# Designing a minibinder for a sensory rhodopsin transducer

A leucine that follows a proline-rich stretch of loop marks this site on a sensory rhodopsin transducer from Bacteroidota. An 89-residue minibinder is modelled against it. The structures and binding effects described here may be plausible, but all are computed and none is measured.

Target: MTNNPVPSSIHGHTRWVIPGGCIPLDSHGPEPDCTSRDELIILNTHDEDAAVALHVYYAERPPVGPYRIRVPARRIRCIRCNDLIDPEALPLDTPYALTLTADRPVFVQFIQRYFGQHQRYAHPLVAYPIGD

Starting binder: GERRRKEELKELLRRIIFLLDELEDGDISDDTREEIIREVREIVEEFVRTYGREYLQDLMILRHIMYNGDNEYIEVKKRFIERFIKEIE

Computed backbone of the complex, before any changes:
């Protein structure tokens, strides 16, 4: 029996949707550790870099993108949506959705972190892989 | 008045652009880099304290990205600030 250097059971997707994002405006505590934020975590299990493009969808205006991200071979990258400002920043306290396309299969996790005056939480939100 | 206050805000935003340009200089020492970053963050905190009611969205976004610390975004940060200056006019 031959082994694959990248195990065949570890196979991501090239397309993902995160339908529920919202960067909290309310943020208390030292920056950047206590910045209320939406985080996108992308795992690249392949031997070559992954090129990722995001588009941000809103309720009342056209989508914006692409936001371009590189994830190095055999690495993760954690990106705050707060830092997505090219082509334009995402407004705070504003619901949005993300679509993600990659030139090779990746795995995606999405987390909201809230640092309010009286409450703090980390809430994983669903990222939907889209079949090929 | 309001006109003078807007001009003061724009001048401070231009100061940040100048400081970001200095961060792109490959010849600066690590100590100089840290000093520049600290000055940028001090200016940003003054903005939030002084102007947060009028420009809350843009100032909070500016605050978020200036604590990023990542040089790869310097040109993008400048572009954001230039758009912010235009909105004040």

That leucine, target L92, meets Q57, I61 and H64 on binder helix 3. Helix 4 lies along target I85 and D86. Each candidate modifies the running best and is compared with it.

## Candidate 1

What does I61F/N68W do? It is expected to reduce affinity greatly. Binder I61 rests against target A89 and L92, while N68, in the loop after helix 3, hydrogen-bonds to target D83. With both made aromatic, no reliable binding arrangement emerges. Crowding is a possible cause.

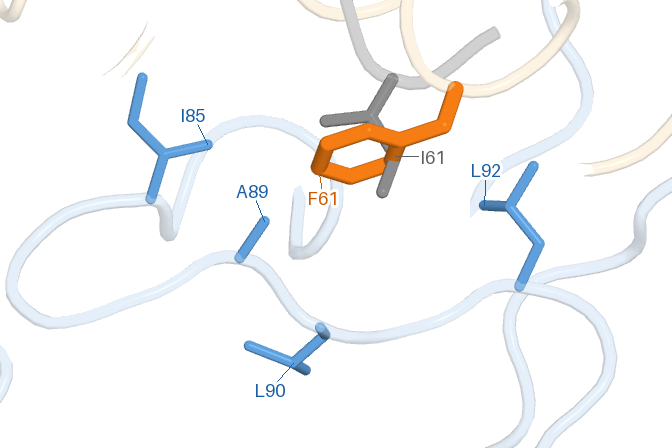
I61F near target I85, A89, L90 and L92, with the old side chain gray, the new one orange and target residues blue. The close-ups each come from a single predicted structure, whose polar contacts are dashed; the text follows the consensus of the predictions, so the two can differ.

## Candidate 2

How does R15E/Q57N fare? Predicted affinity is essentially unchanged. Position 15, on helix 1, has no lasting target contact either way. The shorter N57 preserves the hydrogen bond to the target L92 backbone and also touches P91, though binder E72 loses its salt bridge to target R77. The starting design stays.

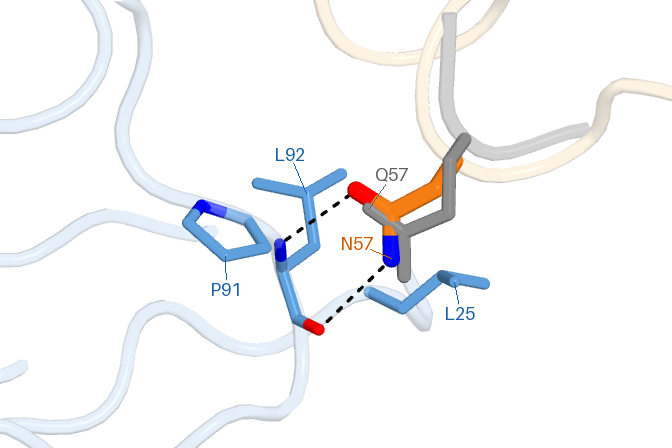
Q57N beside target L25, P91 and L92.

## Candidate 3

What follows from I65V/V76A? This pair is expected to enhance affinity greatly and becomes the running best. Both smaller side chains still touch target I85, although position 76 lets go of D86. Binder R83 gains a salt bridge to target D86, and Y73 trades its hydrogen bond with target R77 for packing against D83. Less bulk may let helices 3 and 4 settle against the target, but neither substitution can be credited alone.

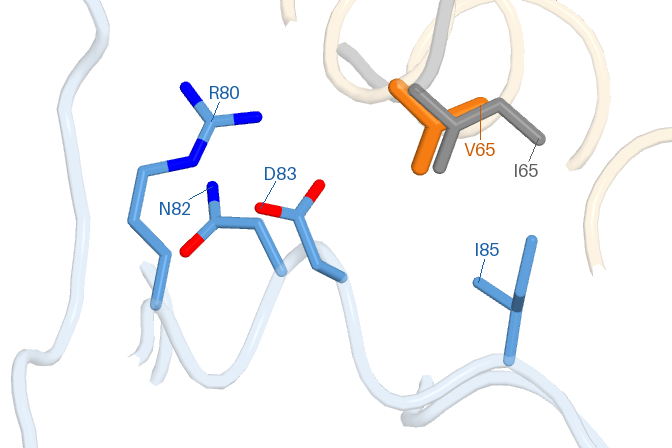
I65V with target R80, N82, D83 and I85.

## Candidate 4

What about L56E/Q57E, on helix 3? The change is expected to reduce affinity. E57 retains its contacts with target P91 and L92, but E56 only grazes target L25, where leucine sits snugly. The bridge from binder R83 to target D86 also goes. A carboxylate is probably a poor partner for L25.

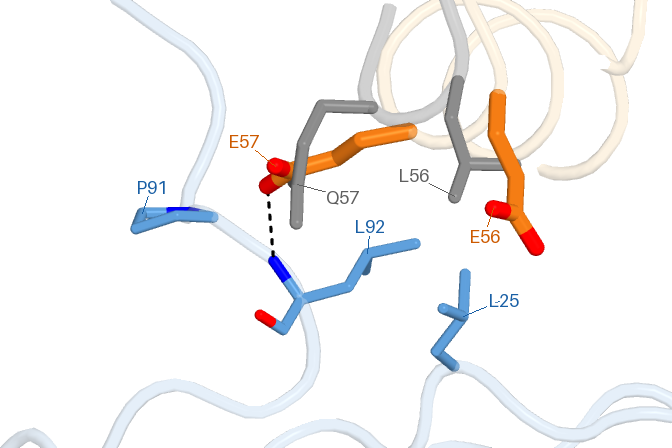
L56E and Q57E near target L25, P91 and L92.

## Candidate 5

Does Y73W/F80W, on helix 4, make a difference? Hardly any is predicted, and neither substitution is kept. W73 merely brushes target R77, I79 and D83, replacing firmer packing on D83. W80 holds target I85 but gives up A89. The larger rings seem tolerated without adding useful contact.

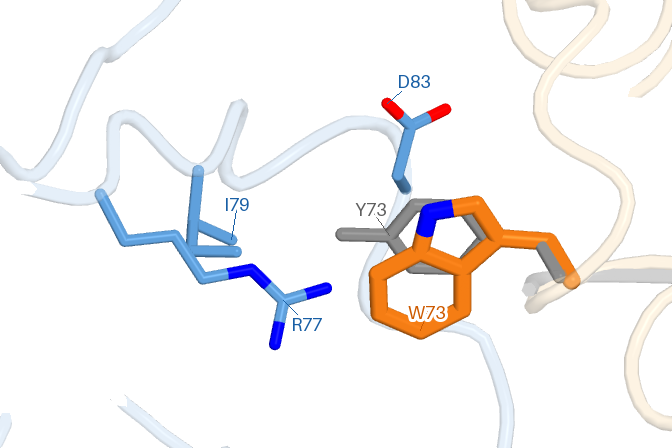
Y73W with target R77, I79 and D83.

## Candidate 6

Where does I61Q/N68S lead? A large reduction in affinity is expected. Q61 hydrogen-bonds to the target L90 backbone and still touches L92, but leaves A89. S68 appears too short to keep the hydrogen bond to target D83. Binder Y73 and R83 also lose their packing on target D83 and bridge to D86, respectively.

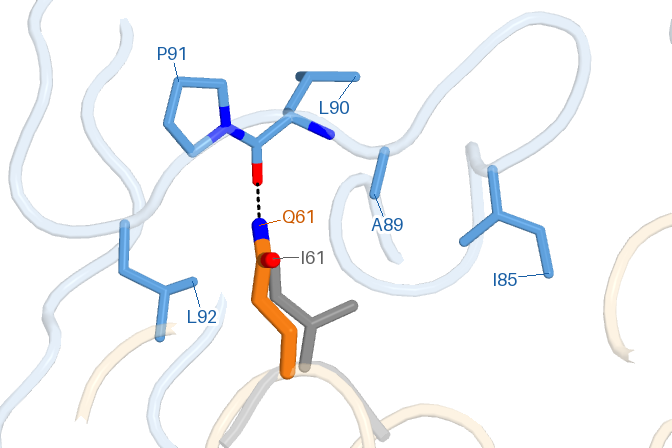
I61Q among target I85, A89, L90, P91 and L92.

## Candidate 7

What is the effect of M60I/A76R? It is expected to reduce affinity sharply. On helix 3, I60 keeps target L25 and adds L92. R76 still meets target I85, while binder F80 loses target A89. A long, charged side chain may fit badly beside I85, though branching at position 60 could also matter.

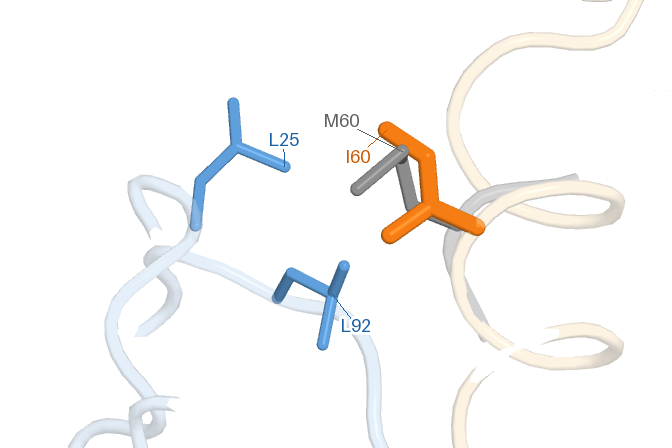
M60I beside target L25 and L92.

## Candidate 8

How does the binder respond to I61F/H64R? Predicted affinity falls steeply, and the complex cannot be modelled with confidence. Binder H64 normally lies against target T35 and L92, hydrogen-bonds to N82, and bonds through its backbone to R80. Arginine may not reproduce that compact fit, but I61F, shared with candidate 1, could account for the result.

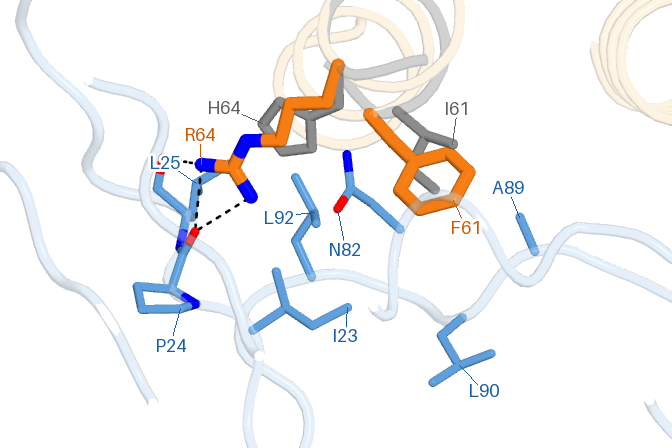
I61F and H64R with target I23, P24, L25, N82, A89, L90 and L92.

## Candidate 9

What happens with H64P/A76F? This combination is expected to reduce affinity greatly, again leaving the binder's placement uncertain. Proline removes the histidine ring that meets target T35, N82 and L92, and can distort helix 3. Phenylalanine may also crowd target I85, where alanine fits.

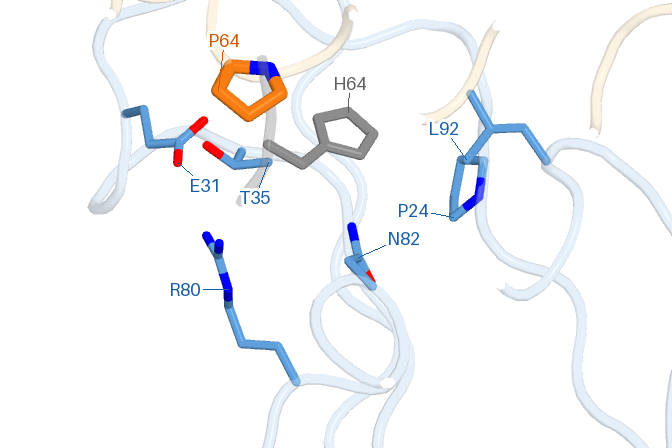
H64P near target P24, E31, T35, R80, N82 and L92.

## Candidate 10

What does E2N/G69D bring? It is expected to enhance affinity, and both substitutions join the running best. These loop positions, one near the N-terminus and one between helices 3 and 4, make no persistent target contact before or after. The contacts do not explain the gain.

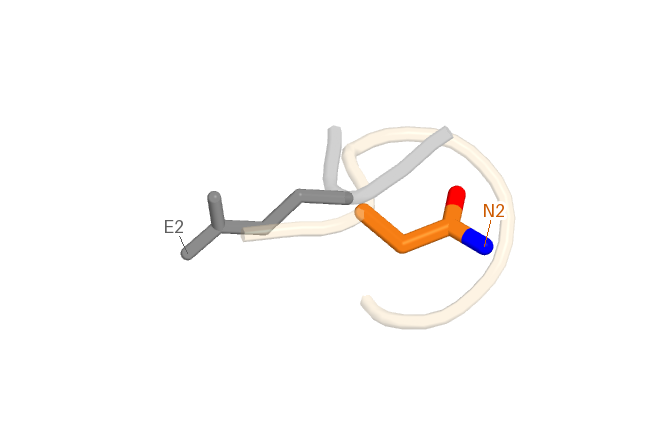
E2N, with no target residue close enough to draw.

## Candidate 11

How does Q57N/N68S compare? It is expected to reduce affinity. N57 keeps the bond to the target L92 backbone, but S68 only skims target R80 and D83. Binder Y73 shifts from packing on target D83 to hydrogen-bonding with R77. Since Q57N makes little apparent difference in candidate 2, the lost bond from N68 to target D83 is the likelier cause.

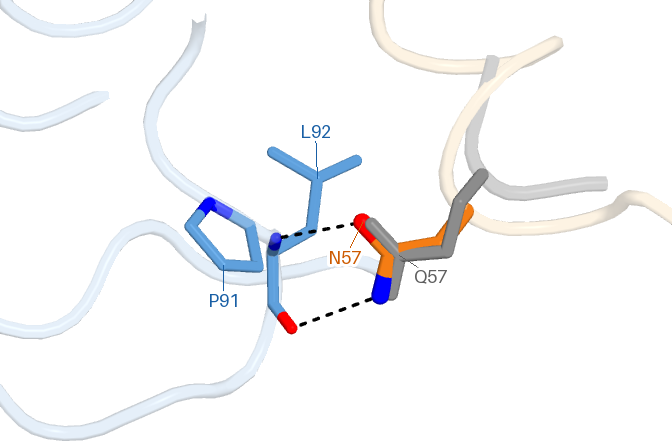
Q57N next to target P91 and L92.

## Candidate 12

What comes of I61Q/D70Q? Affinity is expected to drop substantially. Q61 again exchanges packing on target A89 for a bond to the L90 backbone, and binder R83 loses its bridge to target D86. Loop position 70 goes from no regular contact to a faint one with target R77. The repeated pattern casts suspicion on Q61.

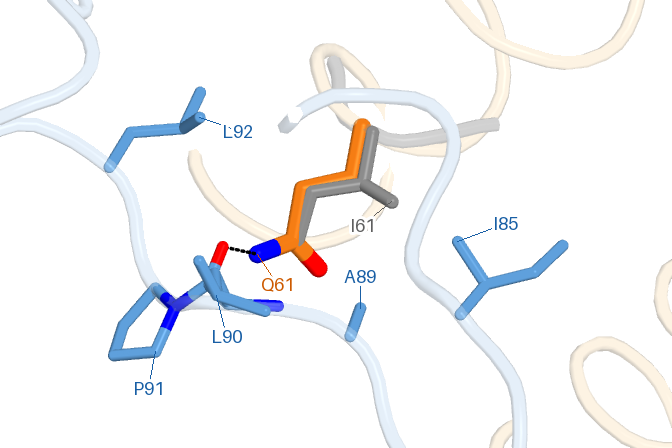
I61Q with target I85, A89, L90, P91 and L92.

## Candidate 13

Does Q57N/R63K alter the picture? Predicted affinity stays about level, so the running best stands. N57 maintains its contacts with target L92. On helix 3, lysine takes over arginine's packing and salt bridge with target E31, suggesting that either positive side chain serves.

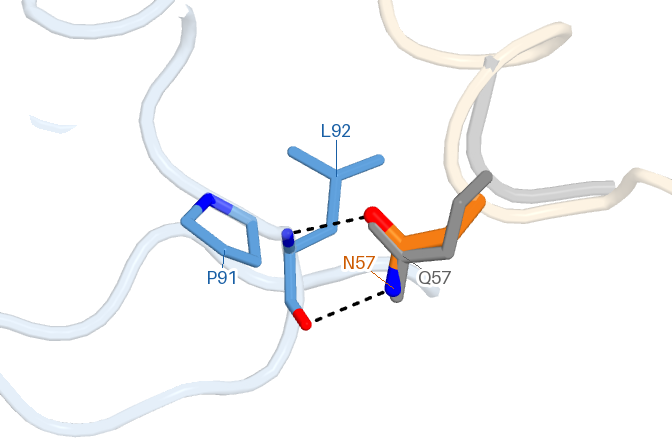
Q57N alongside target P91 and L92.

## Candidate 14

And Q57N/I61Q? This pair is expected to reduce affinity greatly. N57 keeps its hold on target L92, Q61 swaps target A89 for the L90 backbone, and binder F80 loses target I85. With Q57N tolerated in candidates 2 and 13, Q61 is the probable cause: its hydrogen bond seems a poor replacement for nonpolar packing.

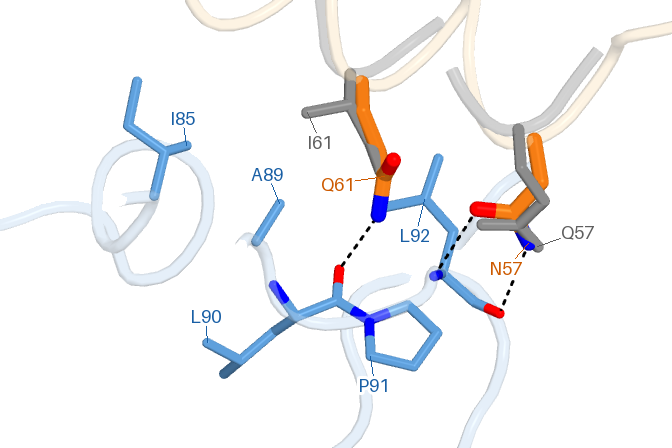
Q57N and I61Q near target I85, A89, L90, P91 and L92.

## Candidate 15

How does Y67L/A76I turn out? A steep loss of affinity is predicted. On helix 3, L67 keeps target E31 and P32 and adds T35, while I76 touches target I85 and D86 as alanine does in the running best. However, binder R63 stops packing on target E31, and binder E45 comes close to that like charge. Repulsion or renewed bulk at 76 may be responsible.

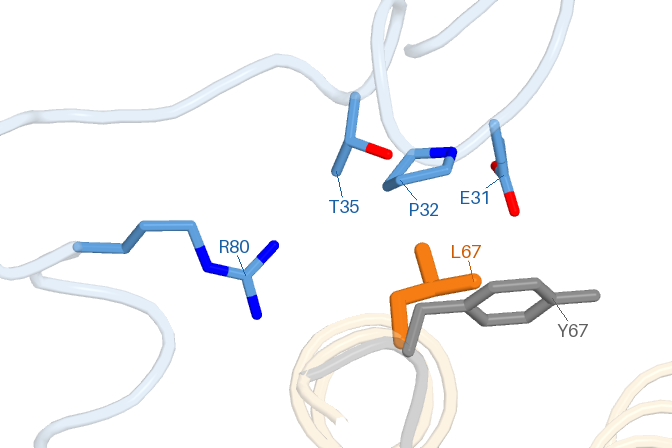
Y67L with target E31, P32, T35 and R80.

## Candidate 16

What does I61A/D70T change? It is expected to reduce affinity. A61 loses target L92 and scarcely reaches A89. Binder M60 picks up target L92, but F80 loses target A89. Position 70 stays out of steady contact, so alanine probably leaves this nonpolar patch underfilled.

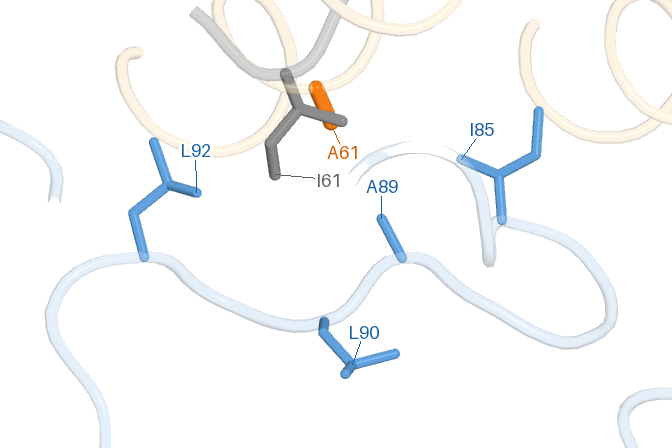
I61A beside target I85, A89, L90 and L92.

## Candidate 17

What results from L56G/R83E? Lower affinity is expected. G56 has no side chain to cover target L25. On helix 4, E83 gives up arginine's salt bridge to target D86 and its hydrogen bonds to the I85 and P87 backbone. Binder F80 also loses target A89. Either substitution could explain the decline.

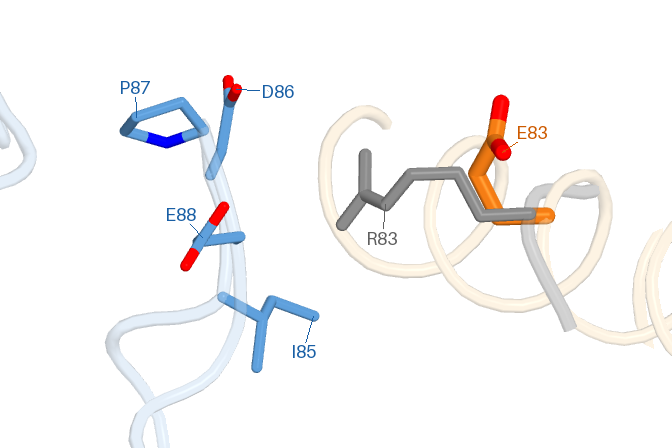
R83E near target I85, D86, P87 and E88.

## What this target wants

Candidate 10 is the best overall, carrying E2N/I65V/G69D/V76A. It is expected to enhance affinity greatly over the start, and its interface is modelled with confidence.

Final binder: GNRRRKEELKELLRRIIFLLDELEDGDISDDTREEIIREVREIVEEFVRTYGREYLQDLMILRHVMYNDDNEYIEAKKRFIERFIKEIE

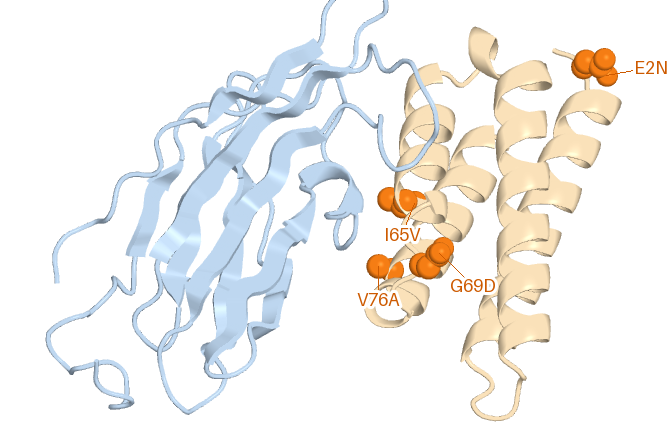
The final complex, with the target pale blue, the binder pale orange and side chains that differ from the start as orange spheres.

The predictions favor a closely fitted nonpolar core. Binder L56 and M60 cover target L25, and I61 meets target A89 and L92, where aromatic, polar and smaller replacements all accompany losses. Against target I85, they favor compact V65 and A76 beside aromatic F80. Every candidate that enlarges A76 fares much worse, though each carries a second substitution.

Around that core, they favor H64 against target T35, N82 and L92, Y67 against target E31 and P32, and N68 bonded to target D83. Position 57 accepts either amide for reaching the target L92 backbone. Positive side chains suit the target's acids: arginine or lysine at 63 for E31, and arginines at 79 and 83 for D86.

The changes to avoid, on these predictions, are bulk at 76, loss of nonpolar cover at 56 or 61, replacement of H64 or N68, and negative charge facing target E31 or D86.